# A helical minibinder against a Mammaliicoccus SH3 domain-containing protein

The binder covered a surface made mostly of loops, where aromatic rings, a methionine and a valine lay among polar side chains and exposed backbone. That surface belonged to an SH3 domain-containing protein from Mammaliicoccus, and the sequence used may be just one of its domains. All structures and binding outcomes described here were predicted by a model, not measured.

Target sequence: MWFIRPTFNNNSTSGWQQNQYGTWYKTESARFTSSTTIIKRYDGPFRSMPQAGSITSGQSVRYDEVCLQDGHVWIGYTDSKGKRTYIPIRTWNGVNPPNHGVGSLWGTIS

Starting binder, 71 residues: MSDEELLRALEESYRNSLRLFRKLLRAGRANAGRMSPRQRRLHRAQYFGFKYQLRQYRRQIREARRRLAAQ

Structure prediction before any mutation:
Amino acid sequence: MWFIRPTFNNNSTSGWQQNQYGTWYKTESARFTSSTTIIKRYDGPFRSMPQAGSITSGQSVRYDEVCLQDGHVWIGYTDSKGKRTYIPIRTWNGVNPPNHGVGSLWGTIS
Amino acid sequence: MSDEELLRALEESYRNSLRLFRKLLRAGRANAGRMSPRQRRLHRAQYFGFKYQLRQYRRQIREARRRLAAQ
């Protein structure tokens, strides 16, 4: 698992924590259904990570993590091979939580 | 959020991102030659993530400053 949970004081920023690599993250369990084709990434919420295939319109995944990184909001989940997989689902304006701004969702969350 | 509040928030986020980027670079130098291929890919991905983010901060800060100067 590339994403190492750091051991800092929990300075709760509406439930967000930041790891040693600057990624903001929190636990959230829900289902994302894509409205478009989105490239998935292995190991971390960066568009420079190896491709993990894509999610296409109408496909859903259940996720357990939300991240702010690389100009996006990402969801994270463990795929059938046990690999952490990340999907960008909307833009992020780079402002630290809780006052961060986000763009339109490229799907729905249920 | 007002343009002044947004600018302040962006500047704070930018300074924090710079600090973390410098920390990443120091860690990369300290561990040069000792990283596994997976660790090297993660380090490279984070490096590019920071570069993108810092460029976006500079753009957004310029835009916010222009809006404030026009008002």

Helix 1 of the binder touched the target's Gln18, Val95 and Asn96. Helix 2 ran from the target's Asp43, across Met49, Phe46 and Tyr21, to Trp92 and Gly94. Each step mutated the incumbent, meaning the best design so far, and was judged against it.

## Beside the target's Tyr21 and Trp92

Step 1 was L24F, in helix 1, where the binder's Leu24 only grazed the target's Tyr21. Predicted affinity rose sharply, and the variant became the incumbent. Phe24 packed against Tyr21, probably because its broad ring reached a neighbor that leucine scarcely could. The binder's Leu20 also met the target's Gln18, and its Tyr52 hydrogen-bonded to the target's Arg47.

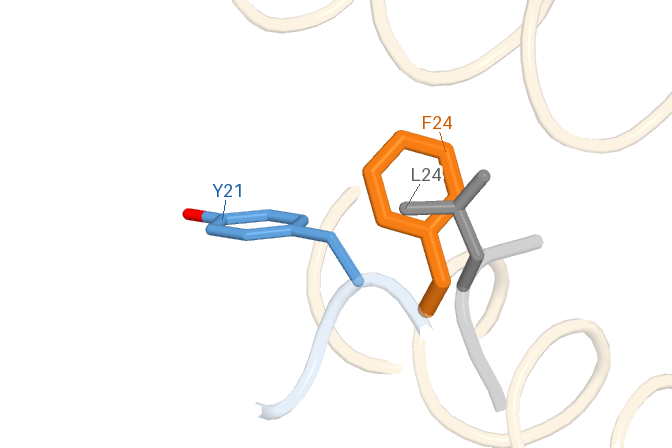
L24F beside the target's Tyr21, with the old side chain gray, the new one orange and target residues blue. These views use one predicted model apiece and draw its polar contacts as dashes; the text counts only contacts that most of the models share.

Step 2, Q53Y, replaced a helix 2 glutamine that lightly touched the target's Gln69 and Trp92. By the model's reckoning, this was a much weaker binder. It could not be placed reliably on the target, perhaps because the site had no room for a rigid ring.

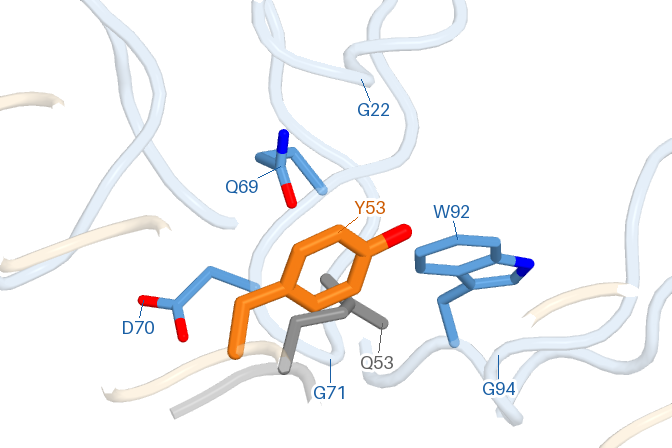
Q53Y among the target's Gln69, Asp70, Trp92 and Gly94.

Step 3, Q53H, put a smaller ring in place of the same glutamine. Its predicted binding fell far short of the incumbent's. His53 did pack against the target's Trp92, so an added contact was no guarantee of improvement. Both results suggested that flexible glutamine suited this spot better than a ring.

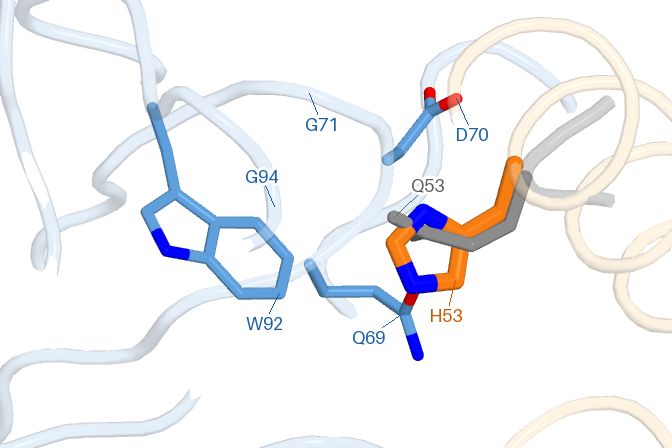
Q53H with the target's Gln69, Asp70 and Trp92.

## From the target's Met49 across to Gly94

Step 4, L42R, changed a helix 2 leucine that rested on the target's Met49. With arginine installed, the binder was predicted to be far inferior. Arg42 merely brushed Met49 and Asp43. The binder's Tyr52 lost its contacts with the target's Arg47 and Asp70, although Gln53 gained a hydrogen bond to the target's Gln69. A charged group was probably a poor substitute for hydrophobic packing on methionine, even with an aspartate nearby.

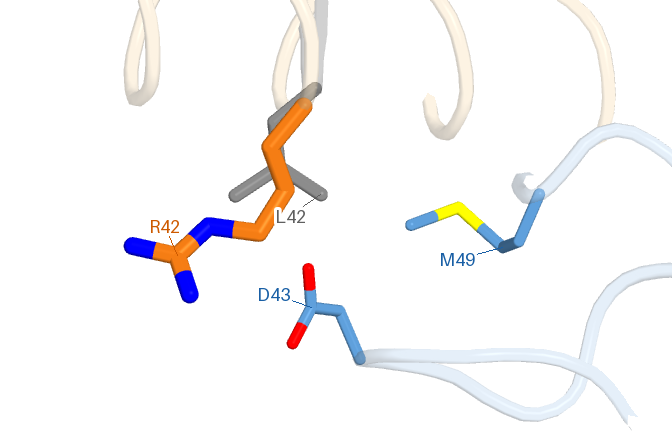
L42R beside the target's Asp43 and Met49.

Step 5, F24Y, added a hydroxyl to the ring lying against the target's Tyr21. The model made this a looser binder. Tyr24 still packed on Tyr21, and the binder's Leu42 picked up the target's Asp43, so the contacts did not account for the decline.

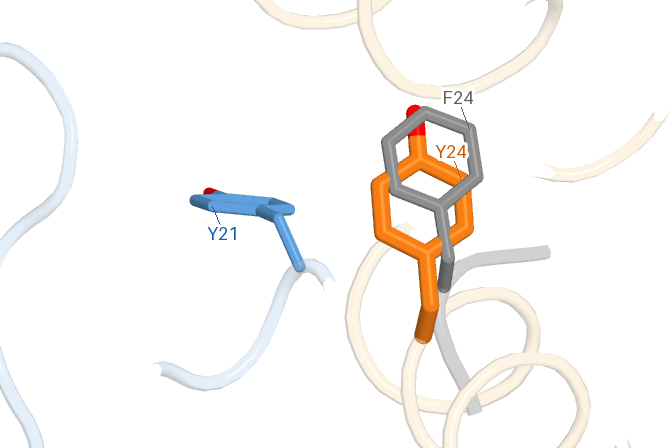
F24Y against the target's Tyr21.

Step 6, Y57H, altered a helix 2 tyrosine that lay on the target's Gly94 and hydrogen-bonded to its backbone. The modelled binder held the target less firmly. His57 kept both interactions, but the binder's Leu42 left Met49, while new contacts formed with the target's Tyr21, Ser48 and Asp70. The shorter ring may have reached Gly94 only by reseating the helix.

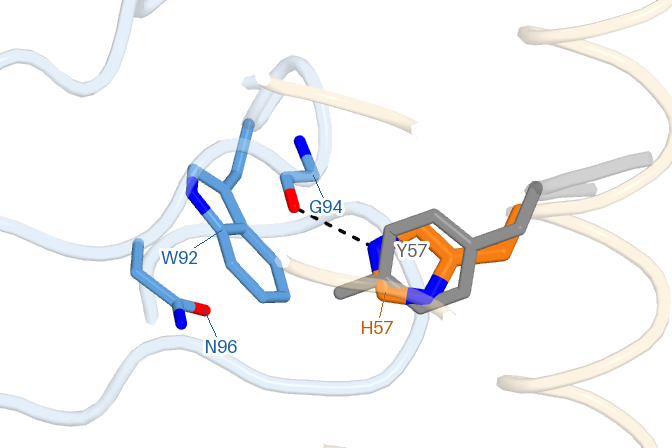
Y57H near the target's Trp92, Gly94 and Asn96.

Step 7, F24K, exchanged the ring on the target's Tyr21 for a flexible, positive side chain. Predicted affinity went up, and this variant took over as incumbent. Lys24 packed against the target's Gln20 instead, while hydrogen bonds to the target's Asn96, Gln18 and Arg47 dropped away. The contacts left the gain unexplained, but position 24 evidently did not require a ring.

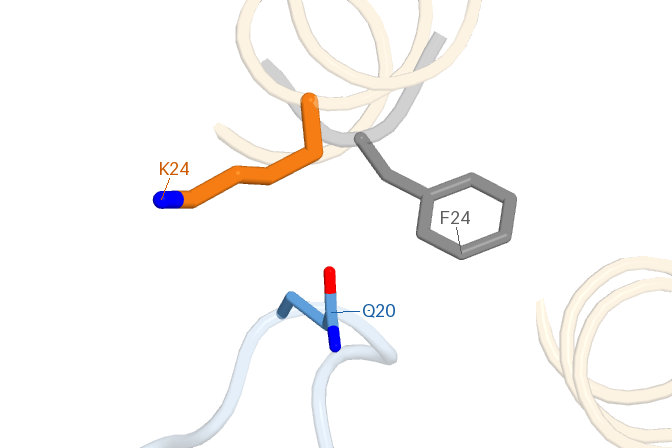
F24K beside the target's Gln20, with the old binder laid onto the new pose.

## Along the faces of both helices

Step 8 was L10V+Q46V+F48H+Q53N. The binder's Leu10 had packed on the target's Val95, and its Gln46 on Tyr21, Phe46 and Met49. Its Phe48 had skimmed the target's Ser48, and its Gln53 had skimmed Gln69, Asp70, Gly71 and Trp92. The model judged the variant a much weaker binder and found no dependable pose. Shorter side chains and valine's modest helix propensity could have contributed, but no single mutation could be blamed.

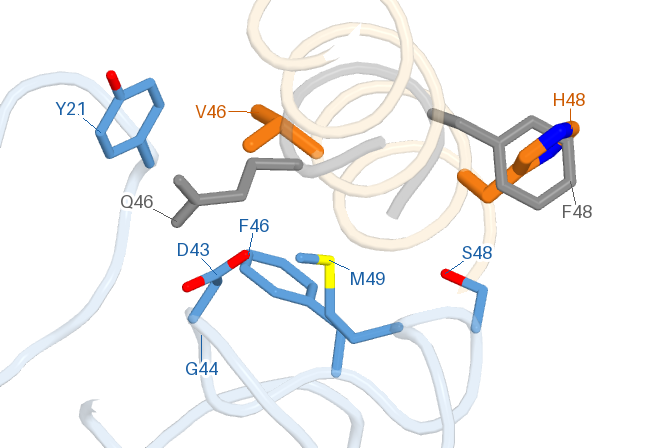
Q46V+F48H with the target's Tyr21, Phe46, Ser48 and Met49.

Step 9, S13Q, lengthened a helix 1 serine that hydrogen-bonded to the backbone of the target's Asn96. In the prediction, it badly underperformed the incumbent, and its placement was uncertain. Serine bonds at short range, so a longer side chain may have disturbed the spacing between helix and loop.

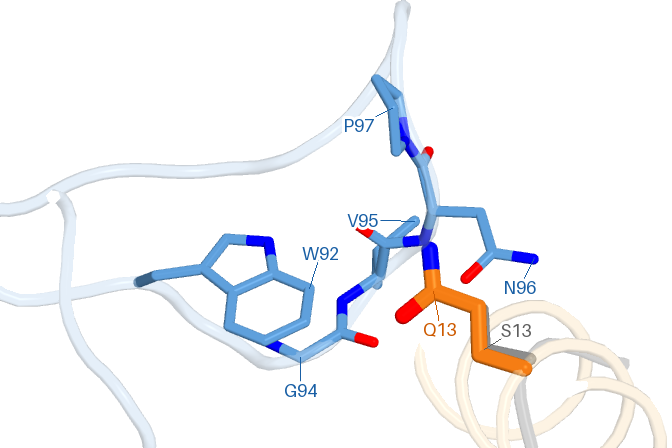
S13Q near the target's Gly94, Val95 and Asn96, with the variant laid onto the earlier design's pose.

Step 10 was N16G+R38K+Y47F+G49L. The binder's Arg38 had formed a salt bridge with the target's Asp43. Its Asn16 had just reached the target's Asn96, its Tyr47 had grazed Tyr21, and its Gly49 had grazed Phe46 and Ser48. With these installed, the binder was expected to be far inferior, and no convincing complex emerged. Glycine can destabilize a helix, and leucine may have crowded position 49, but neither was tested alone.

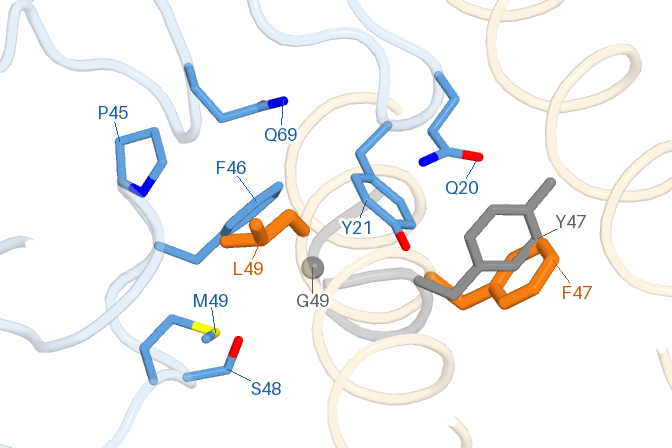
G49L+Y47F near the target's Tyr21, Phe46 and Ser48, with the variant laid onto the earlier design's pose.

Step 11 was S13N+Q46Y+F48N+F50K. The binder's Ser13 had bonded to the target's Asn96 backbone, and its Phe48 had brushed Ser48. Its Gln46 had lain against the target's Tyr21, Phe46 and Met49, and its Phe50 against Tyr21 and Gly22. The computed result was a much looser binder with no trustworthy pose. Added bulk at 46 and a charge replacing the ring at 50 were plausible causes that could not be separated from the other mutations.

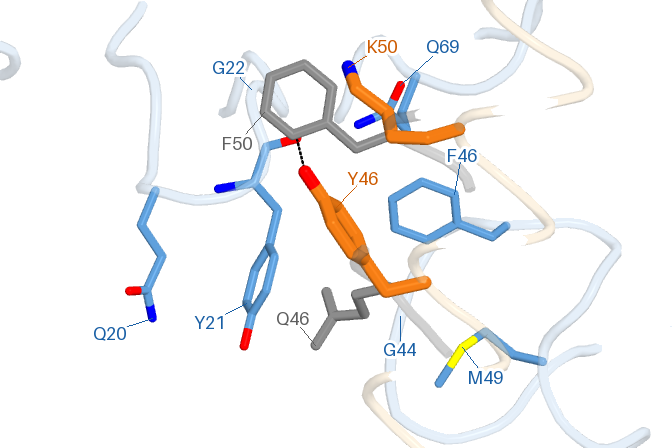
Q46Y+F50K around the target's Tyr21, Gly22, Phe46 and Met49.

## Around the target's Phe46 and Tyr21

Step 12, G49A, added a methyl group in helix 2, where glycine had hardly touched the target's Phe46 and Ser48. The binder was predicted to hold the target more firmly and became the incumbent. Ala49 packed against the target's Phe46 and Asp70. The methyl probably filled a small gap, and alanine also favors a helix more than glycine does.

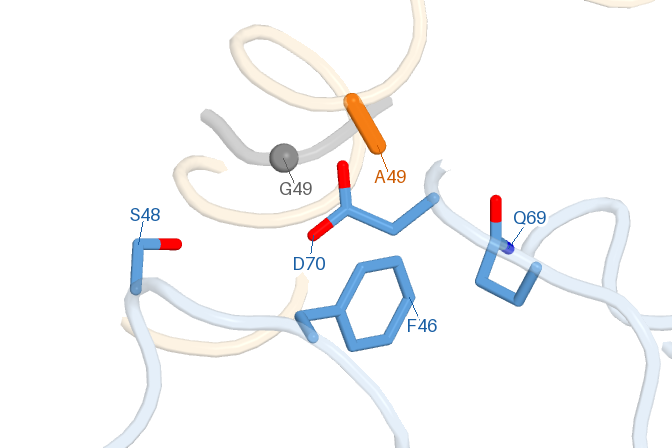
G49A with the target's Phe46, Ser48 and Asp70.

Step 13 was A9E+N16R+K24F+Q46A. The binder's Ala9 had rested on the target's Val95, while its Asn16 and Lys24 had only brushed Asn96 and Gln20, respectively. Its Gln46 had packed on the target's Tyr21 and bonded to that residue's backbone. Predicted affinity increased, and all four mutations were carried forward.

Glu9 kept the Val95 contact and hydrogen-bonded to the target's Asn99. Arg16 bonded to the target's Gln18 and lay on Trp24. Phe24 returned to Tyr21, and Ala46 packed against Tyr21 and Phe46. The binder's Leu20 gained contact with the target's Gln18, and its Phe50 with Tyr21 and Gly22, while its Tyr52 left Gly71. A small residue at 46 may have let the rings close around Tyr21, but the credit belonged to the whole set.

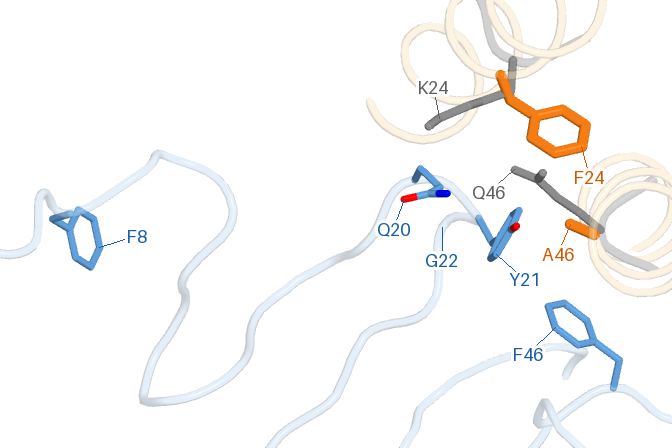
Q46A+K24F around the target's Gln20, Tyr21, Gly22 and Phe46.

Step 14 was S13V+L20Y+F50Y+Q53P. The binder's Ser13 had bonded to the target's Asn96 backbone, its Leu20 had packed on Gln18, and its Phe50 on Tyr21 and Gly22. Its Gln53 had skimmed the target's Gly71, Trp92 and Gly94. By the model's estimate, this was a far weaker binder.

The pose moved, and the binder's Glu9 and Leu10 lost their hold on the target. Tyr20 reached the target's Phe8 and bonded to Asn96, but Tyr50 barely met its former partners, and neither Val13 nor Pro53 kept a stable contact. Valine lacks serine's hydroxyl and proline disrupts helices, so several causes were possible.

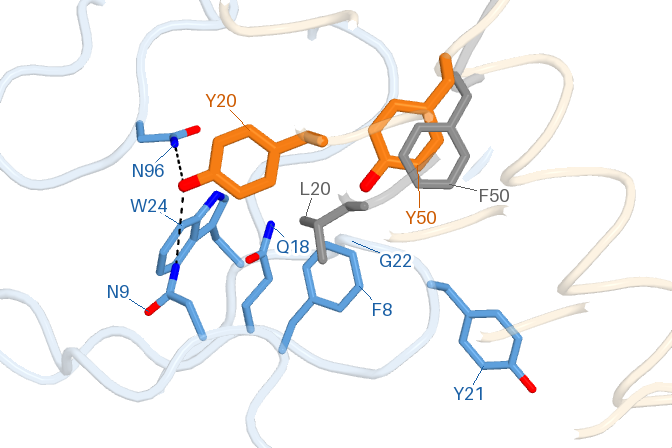
L20Y+F50Y with the target's Phe8, Gln18, Tyr21, Gly22 and Asn96.

## Helix 1 against the target's Val95 and Gln18

Step 15, E9L, replaced the glutamate that packed on the target's Val95 and bonded to Asn99. Predicted binding roughly matched that of the incumbent, which was retained. Leu9 kept only the Val95 contact, suggesting that the hydrogen bond was dispensable or that hydrophobic packing made up for it.

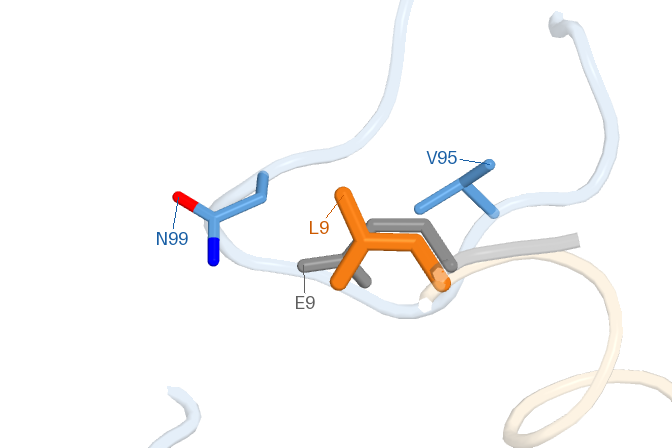
E9L beside the target's Val95 and Asn99.

Step 16, R16M, removed the arginine that bonded to the target's Gln18 and lay on Trp24. With methionine installed, the binder was predicted to be about equivalent, so Arg16 stayed. Met16 packed against the target's Asn11 instead. The position seemed able to accommodate long side chains with or without a charge.

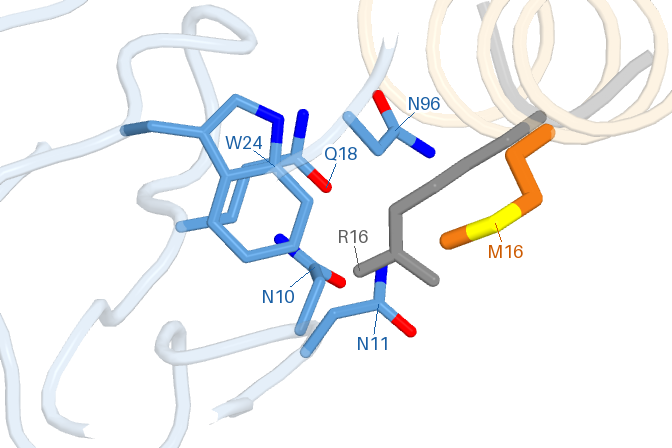
R16M among the target's Asn11, Gln18 and Trp24.

Step 17 tried S13Q on the newer incumbent, whose Ser13 still bonded to the target's Asn96 backbone. The model made this a looser binder. Gln13 kept that bond and packed on Asn96, and the binder's Gln53 and Tyr57 gained bonds to the target's Gly94 and Asn96, respectively. However, the binder's Glu9 and Leu10 came off Val95, and the Asn99 bond disappeared. As in step 9, the longer side chain may have held helix 1 away from the loop.

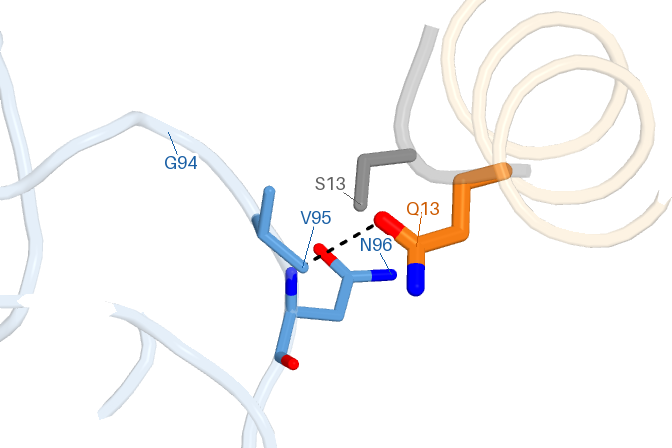
S13Q beside the target's Gly94, Val95 and Asn96.

## The interface as a whole

The best design came from step 13 and differed from the start by A9E+N16R+L24F+Q46A+G49A. Its interface was modelled with confidence, and it was predicted to bind far better than the starting binder.

Final binder: MSDEELLRELEESYRRSLRLFRKFLRAGRANAGRMSPRQRRLHRAAYFAFKYQLRQYRRQIREARRRLAAQ

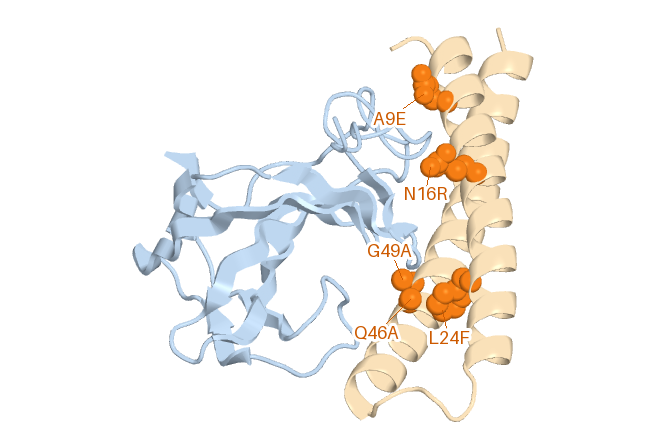
The final complex, with the target pale blue, the binder pale orange and side chains that differ from the start as orange spheres.

The predictions favored close, nonpolar packing from helix 2 over the target's Tyr21, Phe46 and Met49, with leucine at binder position 42 and alanine at 49. Ala45, Ala46 and Phe50 completed that face, though none was tested alone. At binder position 24, phenylalanine was preferred to leucine or tyrosine. Lysine did better still in one background, although the best design carried phenylalanine.

Along the target's Asn93 to Asn96 stretch, the predictions favored backbone hydrogen bonds from side chains of the right length: serine at binder position 13 and tyrosine at 57, with Leu10 covering Val95 nearby. The binder's Gln60 bond to Asn93 and its Arg38 salt bridge to Asp43 were present in both the starting and best designs, but their worth was never isolated. Binder positions 9 and 16 accepted either charged or hydrophobic side chains. The substitutions to avoid, by these predictions, were arginine at 42, glutamine at 13, histidine at 57 and a tyrosine or histidine ring at 53.